Designing a minibinder for a fungal cupin domain

The target is a cupin type-2 domain-containing protein from Dikarya: MSFPHQPNTEPPKDMAVFKNLAGVASLSDKFRRVLWTGRNSQLVVMTIPVGGEIGEEIHTVDQHLLFLSGSAEAIVNGKTDRVGPGDIVIVPAGAQHNFINKGETPLILSTVYAPAEHKETTVHESLEEGERLEEEGKDEPPSWAQDLHKKA

The starting design is a 77-residue minibinder: GKKNKSEEEKREEIKMLIREIIDIIQQIIFIAEYMYENKGKGGDEDDEEFNFARKRFEELVEALIRLLVKLIEALAQ

Folding the sequences together gives this model.
Amino acid sequence: MSFPHQPNTEPPKDMAVFKNLAGVASLSDKFRRVLWTGRNSQLVVMTIPVGGEIGEEIHTVDQHLLFLSGSAEAIVNGKTDRVGPGDIVIVPAGAQHNFINKGETPLILSTVYAPAEHKETTVHESLEEGERLEEEGKDEPPSWAQDLHKKA
Amino acid sequence: GKKNKSEEEKREEIKMLIREIIDIIQQIIFIAEYMYENKGKGGDEDDEEFNFARKRFEELVEALIRLLVKLIEALAQ
């Protein structure tokens, strides 16, 4: 039904707390949901169905992926590793990457982009919807985030 | 071709399964608390959130069973 947190739509000035982030992320069945966007970074949660993937991409920003549930094959610049709950993968700006859910359960992760990659209110139902919205220019970060971000 | 896993690969598979199981149990705890907090609060929307959480709880229990079966199979090898 409703997700328990609403993303900020103004530049944040105070502490934001997401207690039990793994539990909160489990309430989302959306491919991508932005939780918080500041001037220098953005917090997002993602859910990838069994047999799915985040999608092969190159970003102009850094990305930190903390895996909360399930397991995935991480691929960064051709190097691979298997990751699961509690693991973090760092993808520097310019690195080609993908993450594939080869496990038995949905892959759930939180990710931080530095600076922001997505619109502050973004909710993508699927990889395909996300790609379409990005191509249409409907997923741009807010004015208070660093302007260096461009869709690749 | 390679048919059998090395002892190291078996250990890593078992460790990964255990980490996944621990996570699923933690999600079950969270969802059970969420269900309790949304029980009987009134309003149709509160009933909908309780029922959503109940369905999620059932899905998590099914996932836990699948992971436990895989762990038992891995330990039996």

However believable they seem, all structures and binding effects here are computed, not measured.

We begin with E49S/R56H, in the binder's second helix. E49 rests on target M1 and hydrogen-bonds to S2, while R56 hydrogen-bonds to the backbone of target S26. Predicted binding is about unchanged, so the starting design remains the current lead. Serine keeps only the M1 contact, and histidine preserves the backbone bond. The bond to S2 therefore looks dispensable.

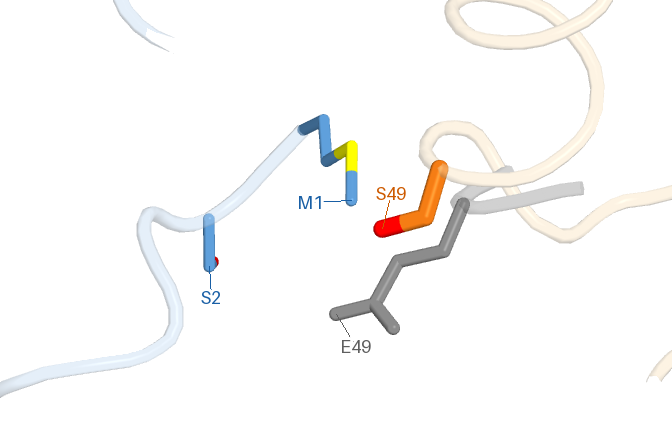
E49S beside target M1 and S2, with the old side chain gray, the new one orange and target residues blue. These views use one predicted model apiece and draw its polar contacts as dashes; the text follows the consensus of the predictions, so the two can differ.

Next comes F30Y/G40K. F30, in the first helix, lies against target G23, V24 and L27, while G40 sits in a loop without lasting target contact. The mutant is level with the current lead and is set aside. Tyrosine covers the same patch and also reaches target N20, and lysine finds no partner. Either aromatic ring seems to fit here.

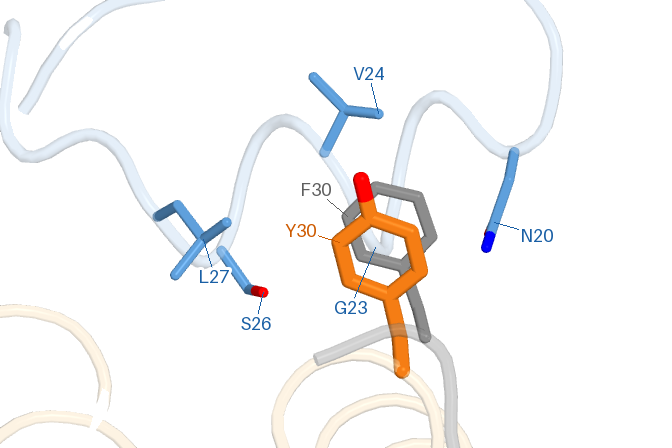
F30Y with target N20, G23, V24, S26 and L27.

Now take R19W/E48Q. R19, in the first helix, hydrogen-bonds to the backbone of target P85 and forms a salt bridge with D87. E48, in the second, has no steady partner. The result is a predicted loss. The mutant cannot be placed reliably on the target, so we have no new contacts to read. Tryptophan cannot make arginine's salt bridge, but either edit could be responsible.

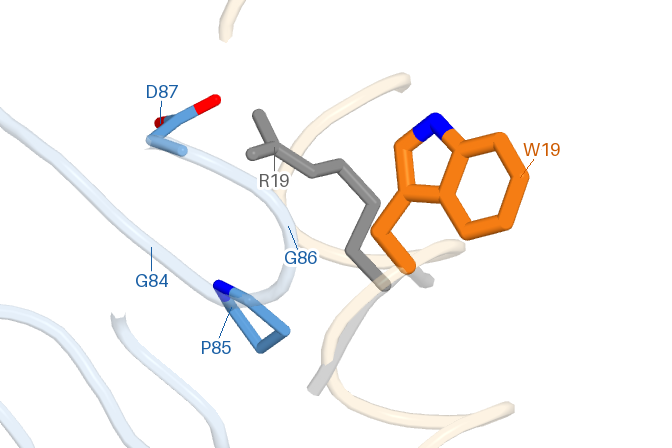
R19W with target G84, P85, G86 and D87.

Q27A/F30Y changes neighboring turns of the first helix. Q27 leans on target S26 and hydrogen-bonds to S69, and F30 covers G23, V24 and L27. Predicted binding is weaker, and the binder's position becomes uncertain. Since tyrosine was tolerated earlier, suspicion falls on the alanine, which lacks glutamine's reach and hydrogen-bonding amide.

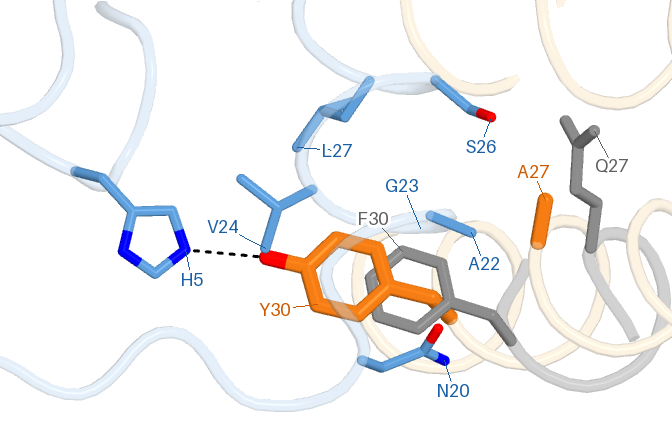
Q27A/F30Y with target N20, A22, G23, V24, S26 and L27.

R19Y/E48V again replaces the arginine that holds target P85 and D87, along with the unengaged glutamate. This mutant is inferior by the score, with no trustworthy model of the complex. Losing the arginine's polar contacts may contribute, though valine is also a poorer helix former than glutamate.

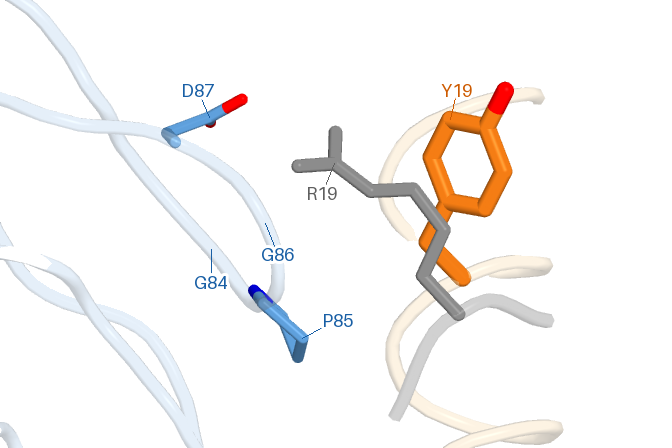
R19Y with target G84, P85, G86 and D87.

Consider M16F/D23A, both in the first helix. M16 lies across target S71, R82, V83 and G84. D23 sits against target S69 and P85, hydrogen-bonding to the serine. The predicted gain is large, and this becomes the current lead.

Phenylalanine covers the same residues as methionine, and alanine keeps the packing without the hydrogen bond. Elsewhere, binder E13 gains a salt bridge to target R82, while binder F30 and Y34 reach target N20 and P4, respectively. A rigid ring may fill its patch better, and alanine may spare the cost of burying a charge. We cannot divide the credit between them.

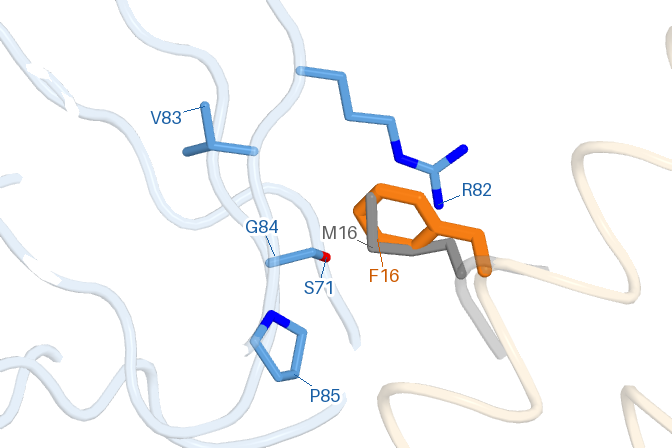
M16F with target S71, R82, V83, G84 and P85.

R19I changes only the arginine bonded to target P85 and D87. It is predicted to diminish binding. Isoleucine still touches P85 but makes neither the backbone hydrogen bond nor the salt bridge, suggesting that hydrophobic contact alone is a poor substitute.

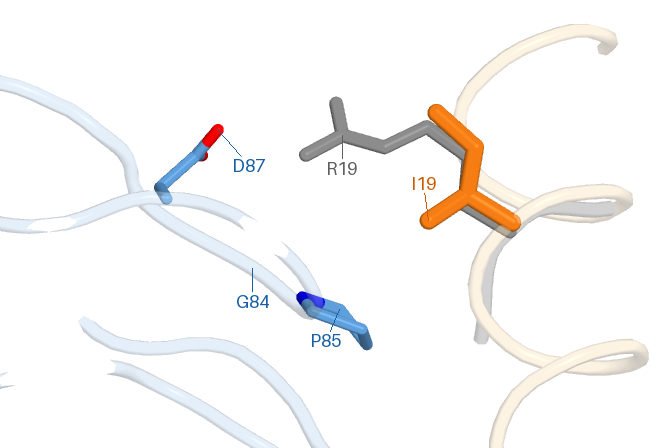
R19I with target G84, P85 and D87.

In E20R/A23Y, the first-helix glutamate lies against target G70 and P85 and hydrogen-bonds to S71, while the alanine nestles against S69 and P85. Predicted binding is far weaker. Yet arginine gains a salt bridge to target E104 and a hydrogen bond to T105. Tyrosine touches target P85 and G86 but leaves S69. The ring may be too bulky, though the charge reversal could also hurt. New contacts do not guarantee a better design.

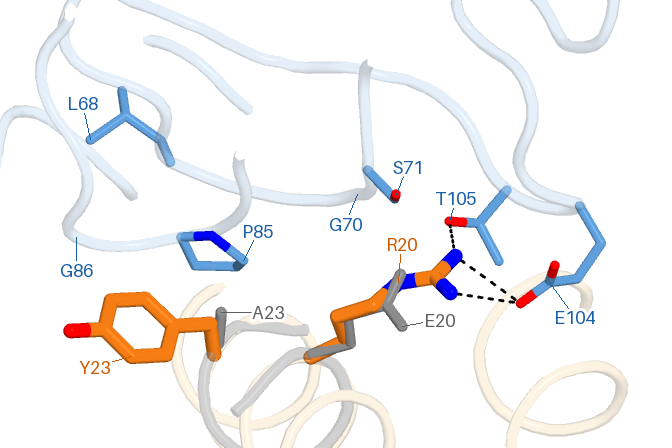
E20R/A23Y with target L68, G70, S71, P85, G86, E104 and T105.

R19H/F52M pairs the arginine at target P85 and D87 with a second-helix phenylalanine touching M1 and L27. The score is essentially unmoved, and we keep the current lead. Histidine only grazes P85, while methionine keeps phenylalanine's partners and adds target S2. Binder R56 also meets target L27. So the salt bridge is not indispensable, perhaps because histidine is tolerated or because the other changes compensate.

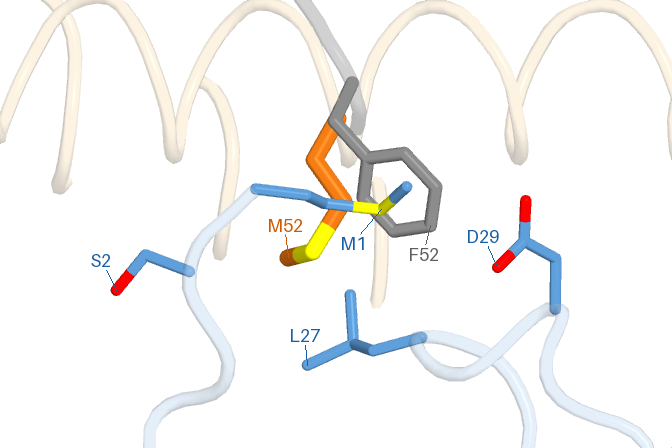
F52M with target M1, S2, L27 and D29.

With R19D/Y34K, we replace that same arginine and a first-helix tyrosine resting on target P4 and L27. This is a predicted loss. Aspartate hardly reaches P85, lysine has no lasting contact, and binder F16 slips off target S71. Putting an acid near target D87 and removing the tyrosine's packing are both plausible costs.

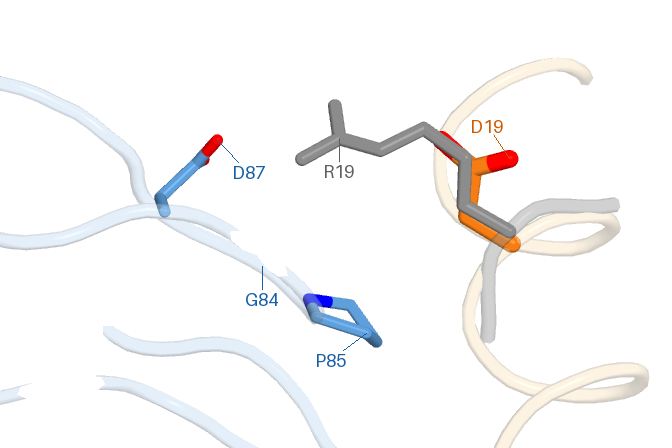
R19D with target G84, P85 and D87.

R56G alters the arginine that hydrogen-bonds to the backbone of target S26 and lies against D29. The mutant is far inferior by the score. Glycine makes no steady contact, and binder Y34 loses target P4. The likely costs are the missing backbone bond, which histidine had preserved, and glycine's tendency to loosen a helix.

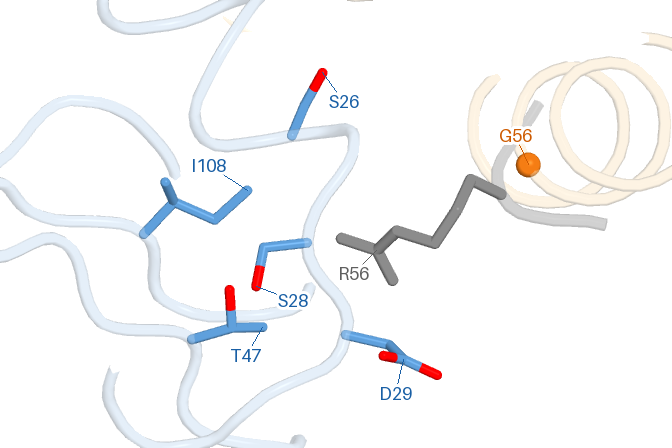
R56G with target S26, S28, D29, T47 and I108.

F30D/F52M replaces two rings, F30 on target N20, G23, V24 and L27, and F52 on M1 and L27. Predicted binding is weaker. Aspartate hydrogen-bonds to N20 and touches G23 but abandons V24 and L27, and methionine retains only M1. Binder R56 also loses its bond to target S26. Since F52M was tolerated in another pairing, the likelier problem is a charge replacing the ring over a hydrophobic patch.

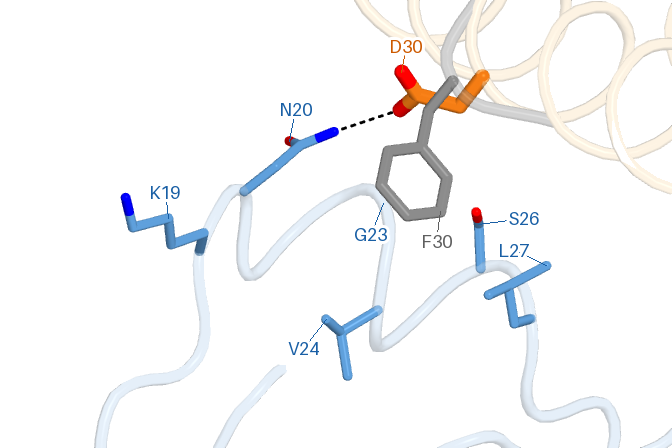
F30D with target K19, N20, G23, V24, S26 and L27.

A63P changes a second-helix alanine that touches target T105. It is predicted to diminish binding. Proline keeps that contact, but binder R56 trades its backbone bond to target S26 for a salt bridge with D29. Proline cannot donate a helical hydrogen bond, so it may distort the helix and displace the arginine.

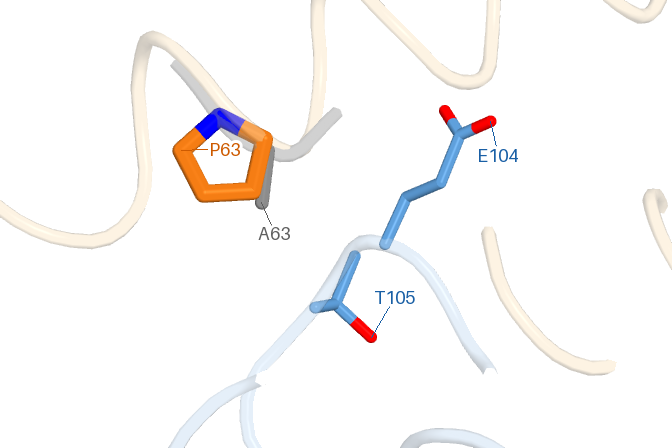
A63P with target E104 and T105.

E49K reverses the charge of the glutamate hydrogen-bonded to target S2. The mutant is superior by the score and becomes the current lead. Lysine itself has no steady partner, but binder F52 now reaches target F3, and binder R56 meets L27. The benefit may be indirect, through electrostatics or the settling of neighbors. The contacts do not tell us which.

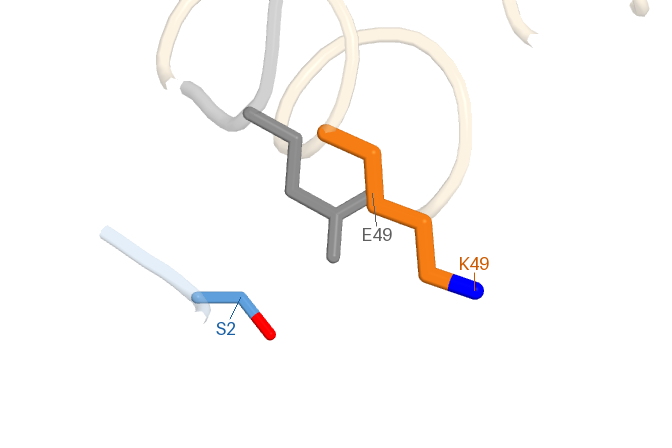
E49K with target S2.

Now we try I31D/F52Y. I31, in the first helix, touches target S26, and F52 lies on S2, F3 and L27. The pair gives a predicted loss. Aspartate hydrogen-bonds to S26, and tyrosine to the backbone of L27, but the F3 contact goes, and binder K70 no longer packs against target E104. The new bonds may not repay the cost of taking polar groups out of water.

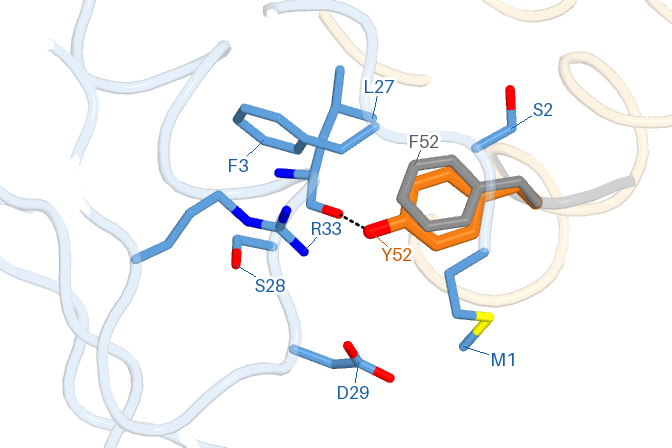
F52Y with target M1, S2, F3, L27, S28, D29 and R33.

R56Y/R66N replaces two second-helix arginines. R56 now hydrogen-bonds to the backbone of target S26 and S28 and lies along L27 and D29. R66 bonds to the backbone of target E104. Predicted binding is much weaker. Tyrosine merely rests on S26, asparagine has no stable contact, and several first-helix contacts disappear. Losing backbone bonds at both sites probably matters, though we cannot separate the effects.

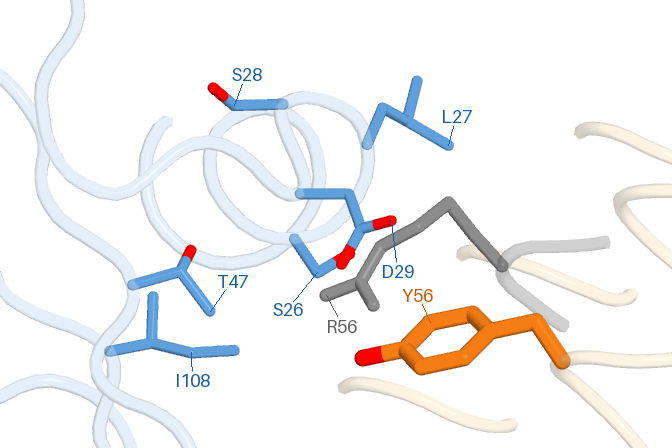
R56Y with target S26, L27, S28, D29, T47 and I108.

In F30Y/A63G, the phenylalanine covers target N20, G23, V24 and L27, and the alanine touches T105. The pair is predicted to boost binding, and we adopt it as the current lead. Tyrosine keeps the same partners, while glycine just brushes target E104 and T105. Binder R56 gains packing on target S26 and a hydrogen bond to T47, and binder E59 meets target P106. Glycine may let the helix settle closer, but it is never tested alone, and F30Y's earlier neutral showing came in a different background.

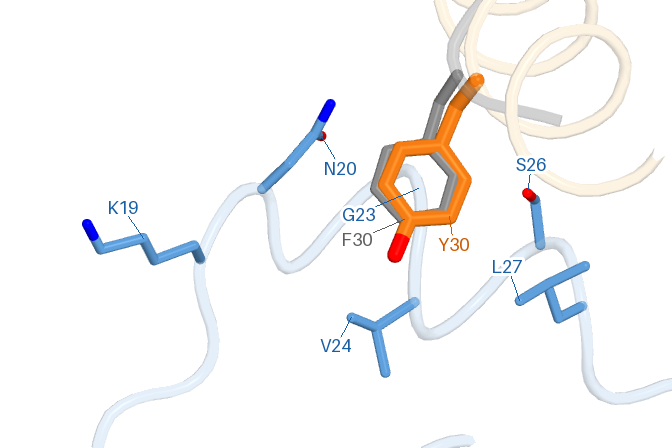
F30Y with target K19, N20, G23, V24, S26 and L27.

I24A shortens a first-helix isoleucine that packs against target T105. The mutant is inferior by the score. Alanine only skims target S69, and although binder E20 gains a salt bridge to target R82, binder I31, Y34 and F52 each lose some packing. Isoleucine's bulk probably helps seat the binder.

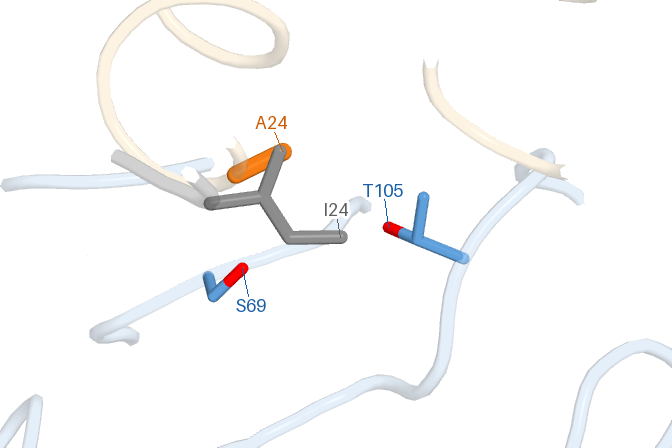
I24A with target S69 and T105.

The best design overall carries M16F/D23A/F30Y/E49K/A63G. It is far superior to the start by the score, and its interface is predicted with confidence.

Its sequence is: GKKNKSEEEKREEIKFLIREIIAIIQQIIYIAEYMYENKGKGGDEDDEKFNFARKRFEELVEGLIRLLVKLIEALAQ

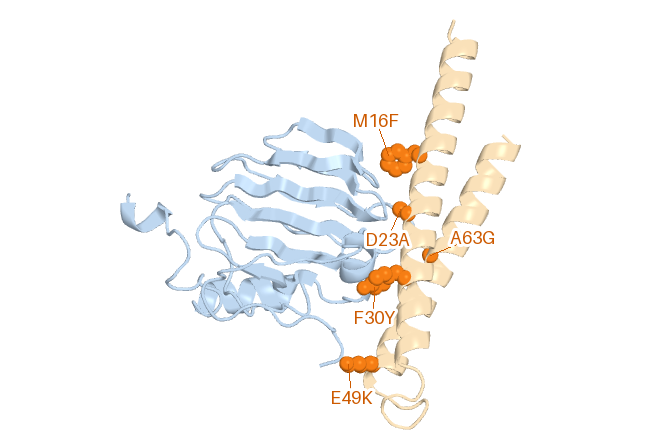
The final complex, with the target pale blue, the binder pale orange and side chains that differ from the start as orange spheres.

So what does this target want? Along the binder's first helix, the predictions favor phenylalanine at 16, over target S71 and R82 to G84, together with a small alanine at 23, against S69 and P85. They favor a bulky hydrophobic residue at 24, against target T105, and an aromatic ring at 30, over V24 and L27. R19 is worth keeping for target P85 and D87, although histidine is tolerated in one pairing. Binder E20, Q27, I31 and Y34 also look worth keeping, on the weaker evidence of paired edits.

On the second helix, the predictions favor a residue at 56 that hydrogen-bonds to the target backbone at S26, with arginine also reaching S28 and T47. They favor a hydrophobic side chain at 52 beside target L27, lysine over glutamate at 49, and glycine at 63 when paired with Y30. Binder R66 and K70 supply polar contacts to target E104.

The changes to avoid, by these predictions, are proline at 63, trimming 24 or 56, and an aliphatic replacement at 19. Acids at 19, 30 or 31 and a large ring at 23 are also suspect. Above all, the models discourage giving up a close fit just to add a hydrogen bond or salt bridge.